# Side-chain replacements in a minibinder against an Achromobacter HutD family protein

The starting design was a 93-residue minibinder that lay against its target, an Achromobacter HutD family protein, mainly through its second and third helices.

Target: MAQSPDPRGPVRASWLALPPEPWKNGGGVTRTLAVDPAGRWRVSIADIDRDGPYSRFSGYDRVSVVLAGDGVMLQGEGVSVALRPREPAVFGGDALLQSTLVGGPVRVLNLFVLRGAATASVTCSGAAAQRAEVGSLLAGVDERAVTRLVVTAQDYQISRVANACTAATQNDFAVILDITVQESVPN

Starting binder: LEEQIESLKRLFKRVIDSSEGEEEEEENGNRSIVLTEENEDAFQELVEAAQKVALKYPDTNPKFGELVAELMGVGEAGNLDVEVILELIKDLQ

Computed backbone of the complex, before any changes:
Amino acid sequence: MAQSPDPRGPVRASWLALPPEPWKNGGGVTRTLAVDPAGRWRVSIADIDRDGPYSRFSGYDRVSVVLAGDGVMLQGEGVSVALRPREPAVFGGDALLQSTLVGGPVRVLNLFVLRGAATASVTCSGAAAQRAEVGSLLAGVDERAVTRLVVTAQDYQISRVANACTAATQNDFAVILDITVQESVPN
Amino acid sequence: LEEQIESLKRLFKRVIDSSEGEEEEEENGNRSIVLTEENEDAFQELVEAAQKVALKYPDTNPKFGELVAELMGVGEAGNLDVEVILELIKDLQ
Repeated sequence: MAQSPDPRGPVRASWLALPPEPWKNGGGVTRTLAVDPAGRWRVSIADIDRDGPYSRFSGYDRVSVVLAGDGVMLQGEGVSVALRPREPAVFGGDALLQSTLVGGPVRVLNLFVLRGAATASVTCSGAAAQRAEVGSLLAGVDERAVTRLVVTAQDYQISRVANACTAATQNDFAVILDITVQESVPN
Repeated sequence: LEEQIESLKRLFKRVIDSSEGEEEEEENGNRSIVLTEENEDAFQELVEAAQKVALKYPDTNPKFGELVAELMGVGEAGNLDVEVILELIKDLQ
């Protein structure tokens, strides 16, 4: 029997316990942390062990945050994105990119946001707060649903919390994702 | 809705057809397809079509969202289990 979260409080779970999905090329694994029921956004964590191609997701904006390791350089024709430790990096999902590990294996949080269907704000905890914004919504729809997820790097937690909760966690590096979608409005 | 499901079936067939020589048999008897430059465009078209259907019918059948979630996981891992996708599309009806 699946456990239903208490609707009055945040849901907390270990993301390390989620099943790893090995890549066909053997270069890493991905864990899916949370998905939108209609595919407008997705949150995953990848463990990347080797240089290789980076996945392409046409129509999505991406934010990547290195949770552990020394970083990743993403390169394609005319495009270069540095994924530095604990900094959010924004890039389009449409580009064909090759990843090169800076100093060895890394662990990367990924947020995918469908353009025109969702927006998101990603905040990384630290001495100087770092924030990234992605996505877009179609004009003319007033109703919105907001999801806040908090992901910690060393405690391996994912929590769904209310907007009024603290943005920073205790001593662990945390990534706060505020994801907004438009709801369908009955005629 | 049936028209949208038939379109998904056609698009999935195009992914399979673009993948001749890339199929493998897994231990469970299922066929798998490796994503390559040759089938990537067809795969992205399937993903986009599934997203559009999922957005159009969010309240009537959560299986569309499950299909999108599976396809995005395939995109990250680079490996598609043919029978899993076929069952997800079959369950849309």

Every structure and outcome here was computed, and none was tested experimentally.

On helix 2, binder Asp41 and Gln44 engaged the target's loop at Arg56, while Gln51 hydrogen-bonded to target Tyr60. Helix 3 set Met72 and Glu76 against the target's strands and nearby Phe57. Binder Glu24, Glu26, Val34, Ala77 and Asn79 gathered around target Lys24.

## Met72→Leu

Met72→Leu was a predicted loss for binding. Methionine on helix 3 had touched target Arg42, Phe57, Tyr60 and Phe112, and leucine missed Phe112. The shorter, branched side chain probably could not reach as far into this aromatic patch.

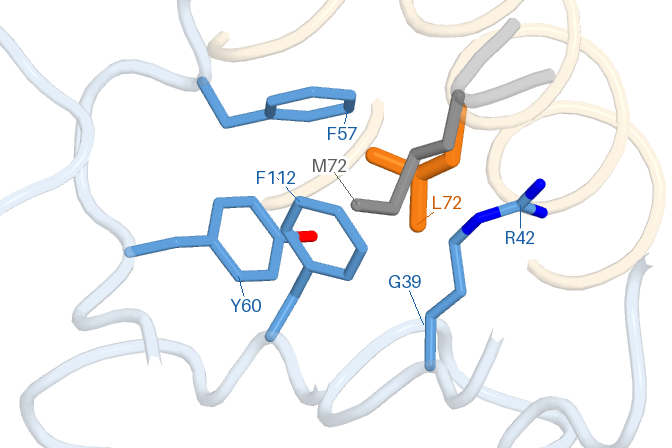
Met72→Leu near target Arg42, Phe57, Tyr60 and Phe112, with the old side chain gray, the new one orange and target residues blue. Each close-up shows one of several predicted models, with close polar atoms joined by dashes; some don't hold up in repeat predictions, and the text doesn't count them.

## Glu76→Trp

Glu76→Trp badly hurt predicted binding. Glutamate had formed a salt bridge with target Arg42, hydrogen-bonded to Ser44 and rested against Thr30, Phe57 and Phe112. With tryptophan, the binder could not be placed reliably, so clashes and the missing charge remain only plausible explanations.

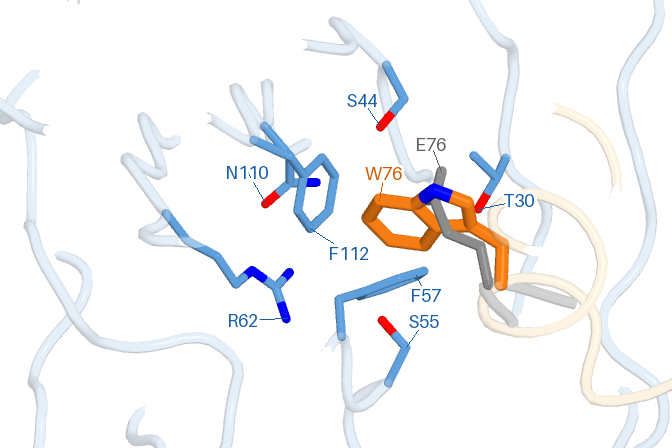
Glu76→Trp with target Thr30, Ser44, Phe57 and Phe112.

## Gln44→Phe

The Gln44→Phe variant was expected to bind less strongly than the working design. Glutamine had hydrogen-bonded to the backbone of target Arg56 and Ser58, which a phenyl ring cannot do. The ring met target Phe57 instead, while binder Glu76 lost that residue and Met72 lost target Phe112. New contacts elsewhere, including a salt bridge from binder Glu40 to Arg56, apparently did not compensate.

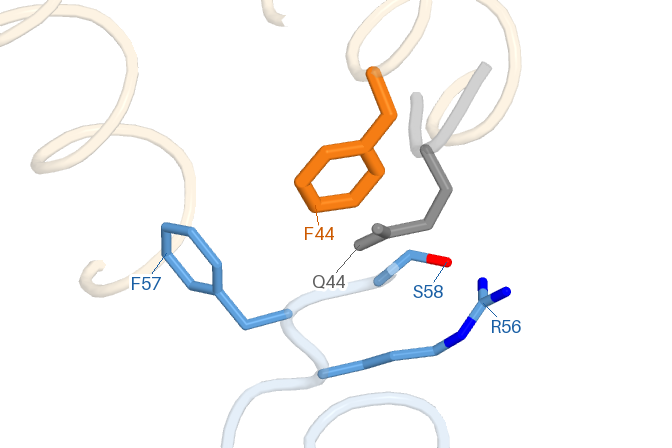
Gln44→Phe beside target Arg56, Phe57 and Ser58.

## Glu76→Asp

Glu76→Asp was a loss for modelled binding. Aspartate kept the salt bridge to target Arg42 and the contacts with Thr30 and Phe57, but lost Phe112 and hydrogen-bonded to Ser55 in place of Ser44. Charge alone thus seemed insufficient, with glutamate's extra methylene providing useful reach.

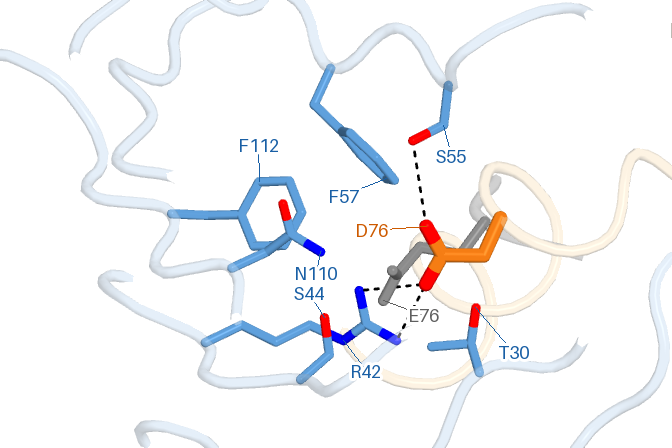
Glu76→Asp among target Thr30, Arg42, Ser44, Ser55, Phe57 and Phe112.

## Gly65→Tyr

Gly65→Tyr sharply reduced predicted binding. Glycine on helix 3 had only grazed target Pro37, whereas tyrosine lay against Pro37 and Ala38. Binder Glu40 gained a salt bridge to target Arg56, but Met72 lost target Phe112. The ring may have acted as a wedge, unseating the helix farther along.

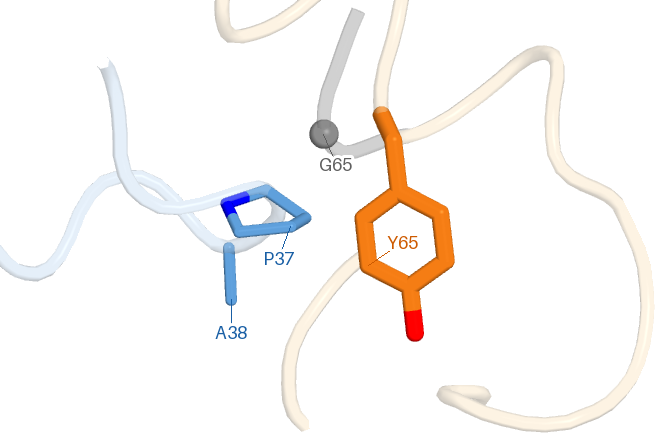
Gly65→Tyr next to target Pro37 and Ala38.

## Glu40→Pro

The Glu40→Pro variant was predicted to bind about as strongly as the working design. Both side chains made only glancing contact with target Arg56, and the backbone of binder Gly75 gained a hydrogen bond to target Ser55. Proline is often tolerated near the start of a helix, as here on helix 2.

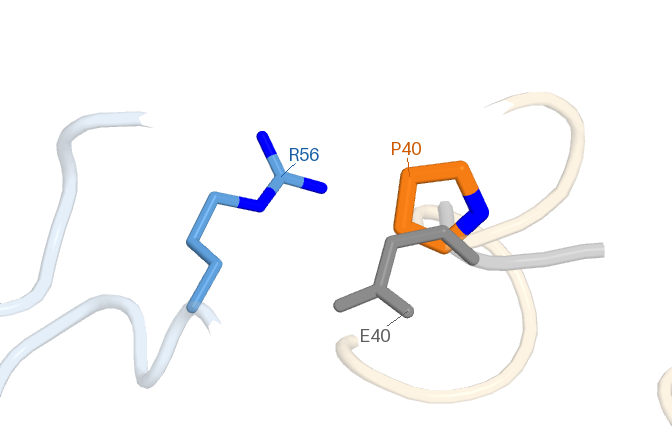
Glu40→Pro near target Arg56.

## Glu40→Asp

Glu40→Asp was a predicted gain for binding. Where glutamate had skimmed target Arg56, the shorter aspartate formed a salt bridge, joining binder Asp41. The bond from binder Gly75 to target Ser55 appeared again, but it had brought no benefit with proline, making the better-placed charge the likelier cause. This variant became the working design.

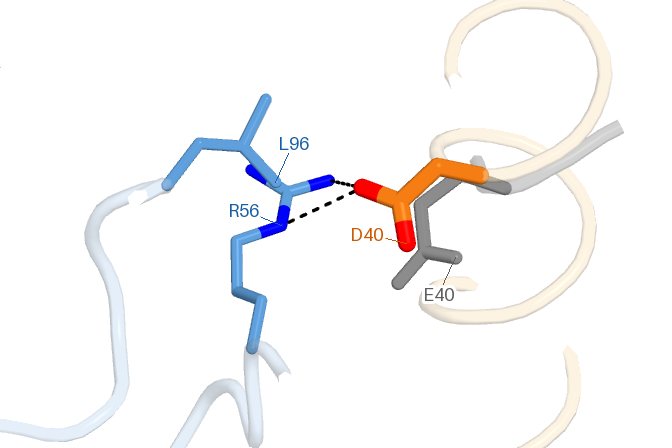
Glu40→Asp with target Arg56 and Leu96.

## Pro58→Arg

Pro58→Arg helped computed binding. In the loop after helix 2, proline had hardly reached target Ser184. Arginine lay against target Ala38 and hydrogen-bonded to Ser184, as binder Asp59 now did too. The longer reach or a freer loop may have outweighed repulsion from nearby target Arg40. Arg58 was carried forward with Asp40.

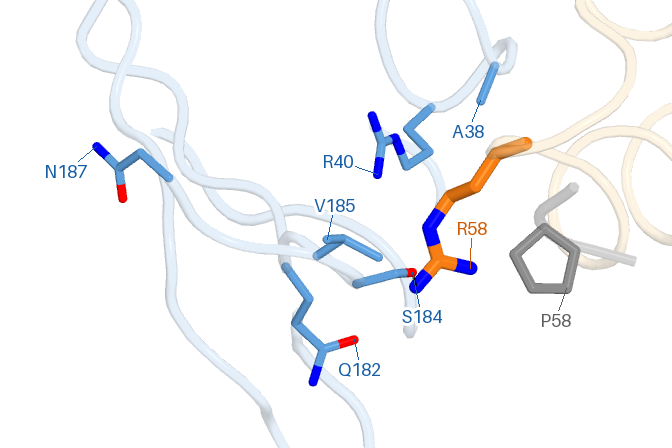
Pro58→Arg near target Ala38, Arg40 and Ser184.

## Ala77→Lys

The Ala77→Lys variant was expected to match the working design in binding. At the end of helix 3, lysine traded alanine's contact with target Trp23 for a salt bridge to Glu21, keeping the backbone hydrogen bond to target Lys24. The exchange seemed roughly even, and alanine stayed.

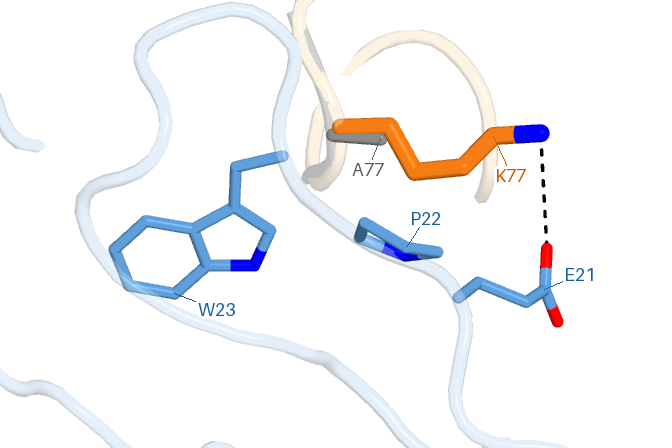
Ala77→Lys beside target Glu21, Pro22 and Trp23.

## Glu66→Lys

Glu66→Lys was binding-neutral in the prediction. Either residue on helix 3 only brushed target Pro37, so the reversed charge presumably had no partner to attract or repel.

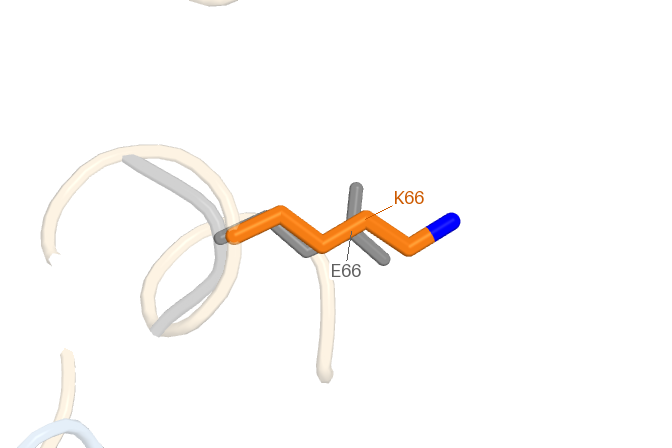
Glu66→Lys, with no target residue close enough to be drawn.

## Gly65→Trp

Gly65→Trp severely hurt modelled binding. Glycine had sat lightly by target Pro37 and Ala38, while tryptophan pressed against Ala38, Arg40 and Leu114, and the binder shifted. Despite new contacts with target Ser58, binder Gln51 lost its hydrogen bond to Tyr60, binder Glu24 lost its salt bridge to Lys24, and binder Glu48 approached the like-charged target Asp94. As with tyrosine, there seemed to be too little room for a ring.

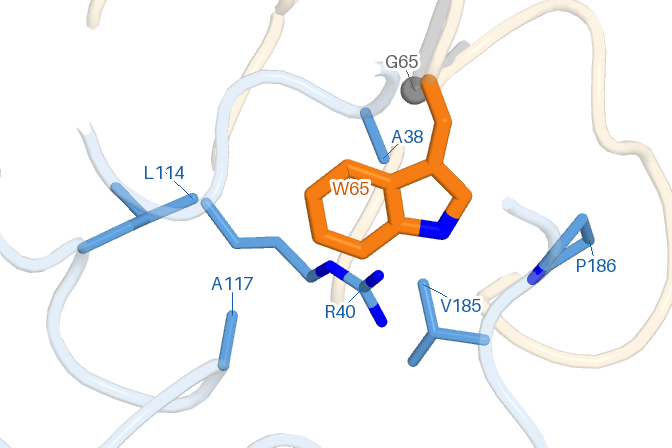
Gly65→Trp near target Ala38, Arg40 and Leu114, with the old binder laid onto the new pose.

## Gly75→Asp

The Gly75→Asp variant was predicted to bind far less strongly than the working design. Aspartate still hydrogen-bonded to target Ser55, as glycine's backbone had. However, binder Ala69 lost its backbone bond to target Arg42, Glu76 left target Thr30, and Val34 left target Lys24. Although other contacts formed, including binder Phe43 with target Phe57, a charged side chain here probably disturbed the seating of helix 3.

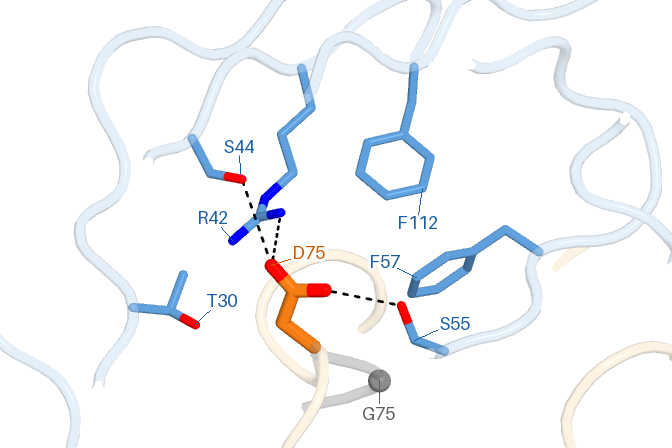
Gly75→Asp among target Thr30, Arg42, Ser55 and Phe57.

## Ala77→Asn

Ala77→Asn was neutral for predicted binding. Asparagine preserved both the contact with target Trp23 and the backbone bond to target Lys24. Together with the lysine result, this suggested that the main chain mattered more here than the side chain.

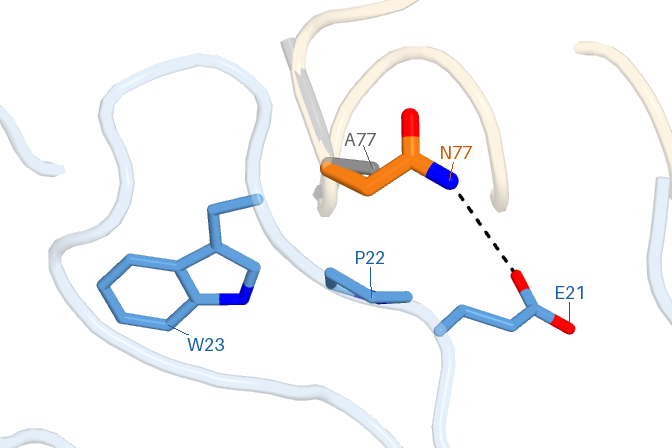
Ala77→Asn beside target Glu21, Pro22 and Trp23.

## Glu37→Asp

Glu37→Asp neither helped nor hurt computed binding. The loop glutamate had grazed target Leu96, and aspartate made no lasting contact. Binder Ala54 picked up target Ala38, while binder Arg58 lost its bond to target Ser184 at no evident net cost.

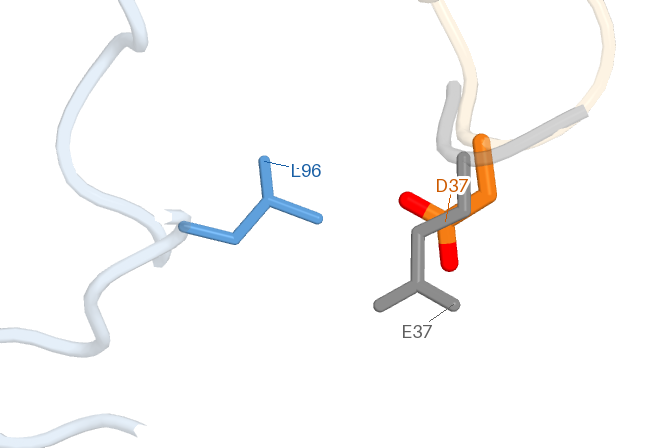
Glu37→Asp near target Leu96.

## Asp40→Ile

The Asp40→Ile variant was expected to bind less strongly than the working design. Isoleucine could not keep the salt bridge to target Arg56 and scarcely reached it. The backbone bonds from binder Ala69 to target Arg42 and from Gly75 to target Ser55 also disappeared. This supported the value of a short acid here.

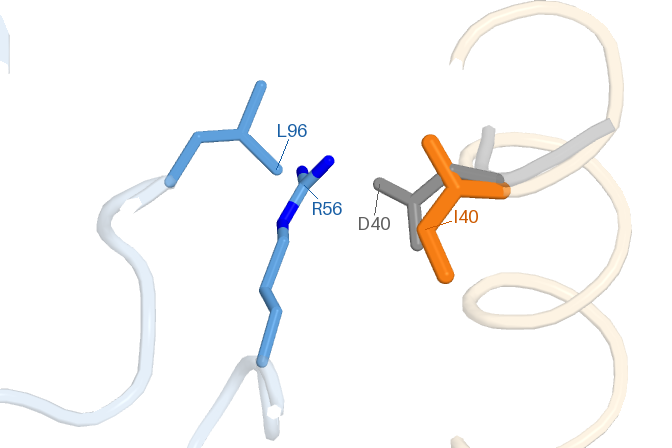
Asp40→Ile with target Arg56 and Leu96.

## Pro62→Ala

Pro62→Ala was predicted to be binding-neutral. Both residues, early in helix 3, made only faint contact with target Pro37. Binder Arg58 and Asp59 both let go of target Ser184, suggesting that those bonds were not the main source of the Pro58→Arg gain.

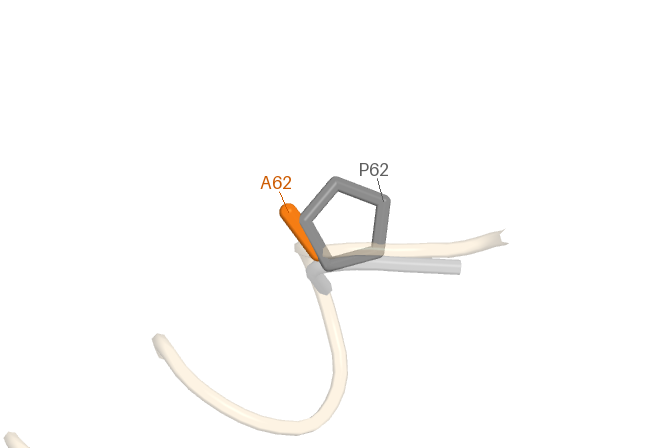
Pro62→Ala, with no target residue near enough to be shown.

## Asp59→Glu

Asp59→Glu left modelled binding about the same. The loop aspartate had hydrogen-bonded to target Ser184, and the longer glutamate found no stable partner. Again, that bond appeared dispensable.

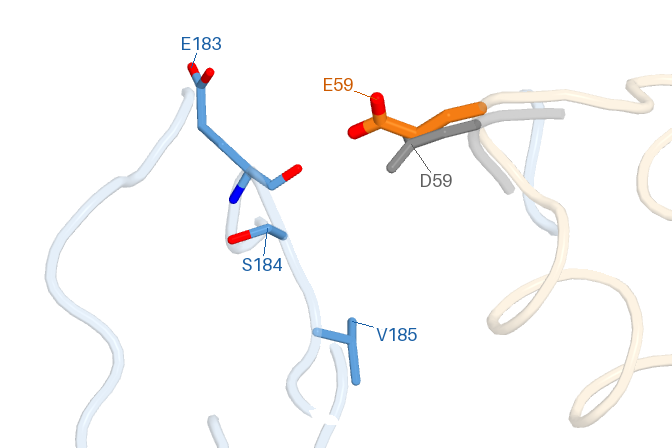
Asp59→Glu near target Glu183, Ser184 and Val185.

## Glu24→Leu

The Glu24→Leu variant was predicted to bind about as well as the working design. On the binder's first strand, leucine gave up the salt bridge to target Lys24 and only skimmed it. Binder Ala54 gained target Ala38, while Gln51 lost target Leu114 and Arg58 lost its bond to target Ser184. The contacts do not clearly explain why these losses cost so little.

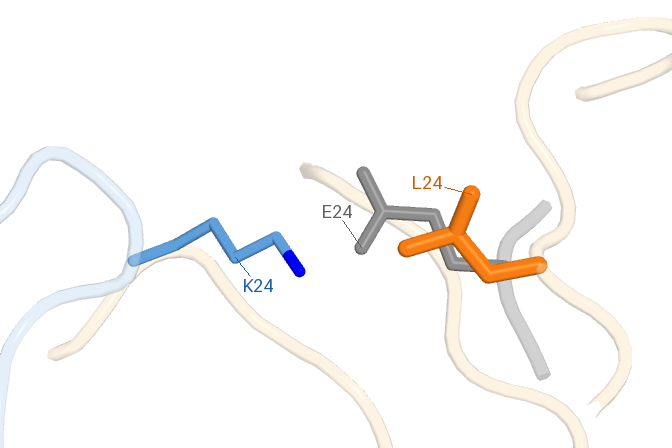
Glu24→Leu beside target Lys24.

## The resulting design

The best design carried Glu40→Asp/Pro58→Arg. It had a confidently modelled interface and was predicted to bind far better than the start.

Final binder: LEEQIESLKRLFKRVIDSSEGEEEEEENGNRSIVLTEENDDAFQELVEAAQKVALKYRDTNPKFGELVAELMGVGEAGNLDVEVILELIKDLQ

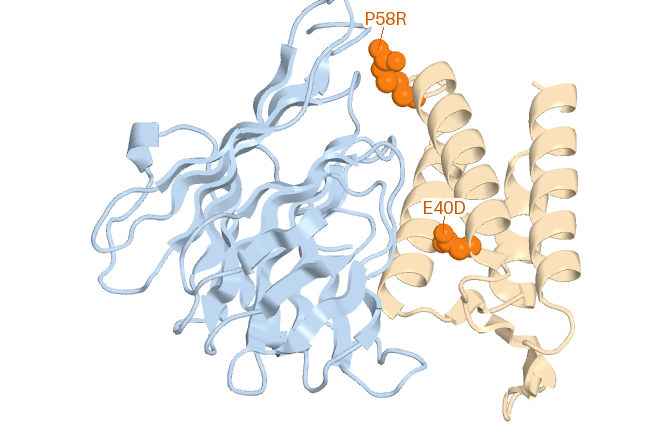
The final complex, with the target pale blue, the binder pale orange and the side chains that differ from the start as orange spheres.

## What this target wants

The predictions favored long, unbranched side chains at the center of helix 3: Met72 reaching the target's Phe57, Tyr60 and Phe112, and Glu76 pairing with target Arg42 and Ser44. Shortening either was unfavorable, and tryptophan at 76 much more so. They also favored keeping glycine at binder positions 65 and 75, where aromatic rings and aspartate, respectively, were very costly despite making contacts of their own.

Along the target's Arg56 loop, the models preferred polar partners, with aspartate at binder position 40 for the salt bridge and glutamine at 44 for the backbone hydrogen bonds. Isoleucine at 40 and phenylalanine at 44 both lowered predicted binding. Arginine was favored over proline at binder position 58, near target Ala38, although its bond to Ser184 seemed optional.

Binder Asp41 and Gln51 also held target residues but were never varied. Positions 24, 37, 59, 62, 66 and 77 tolerated the replacements tried, with no predicted benefit.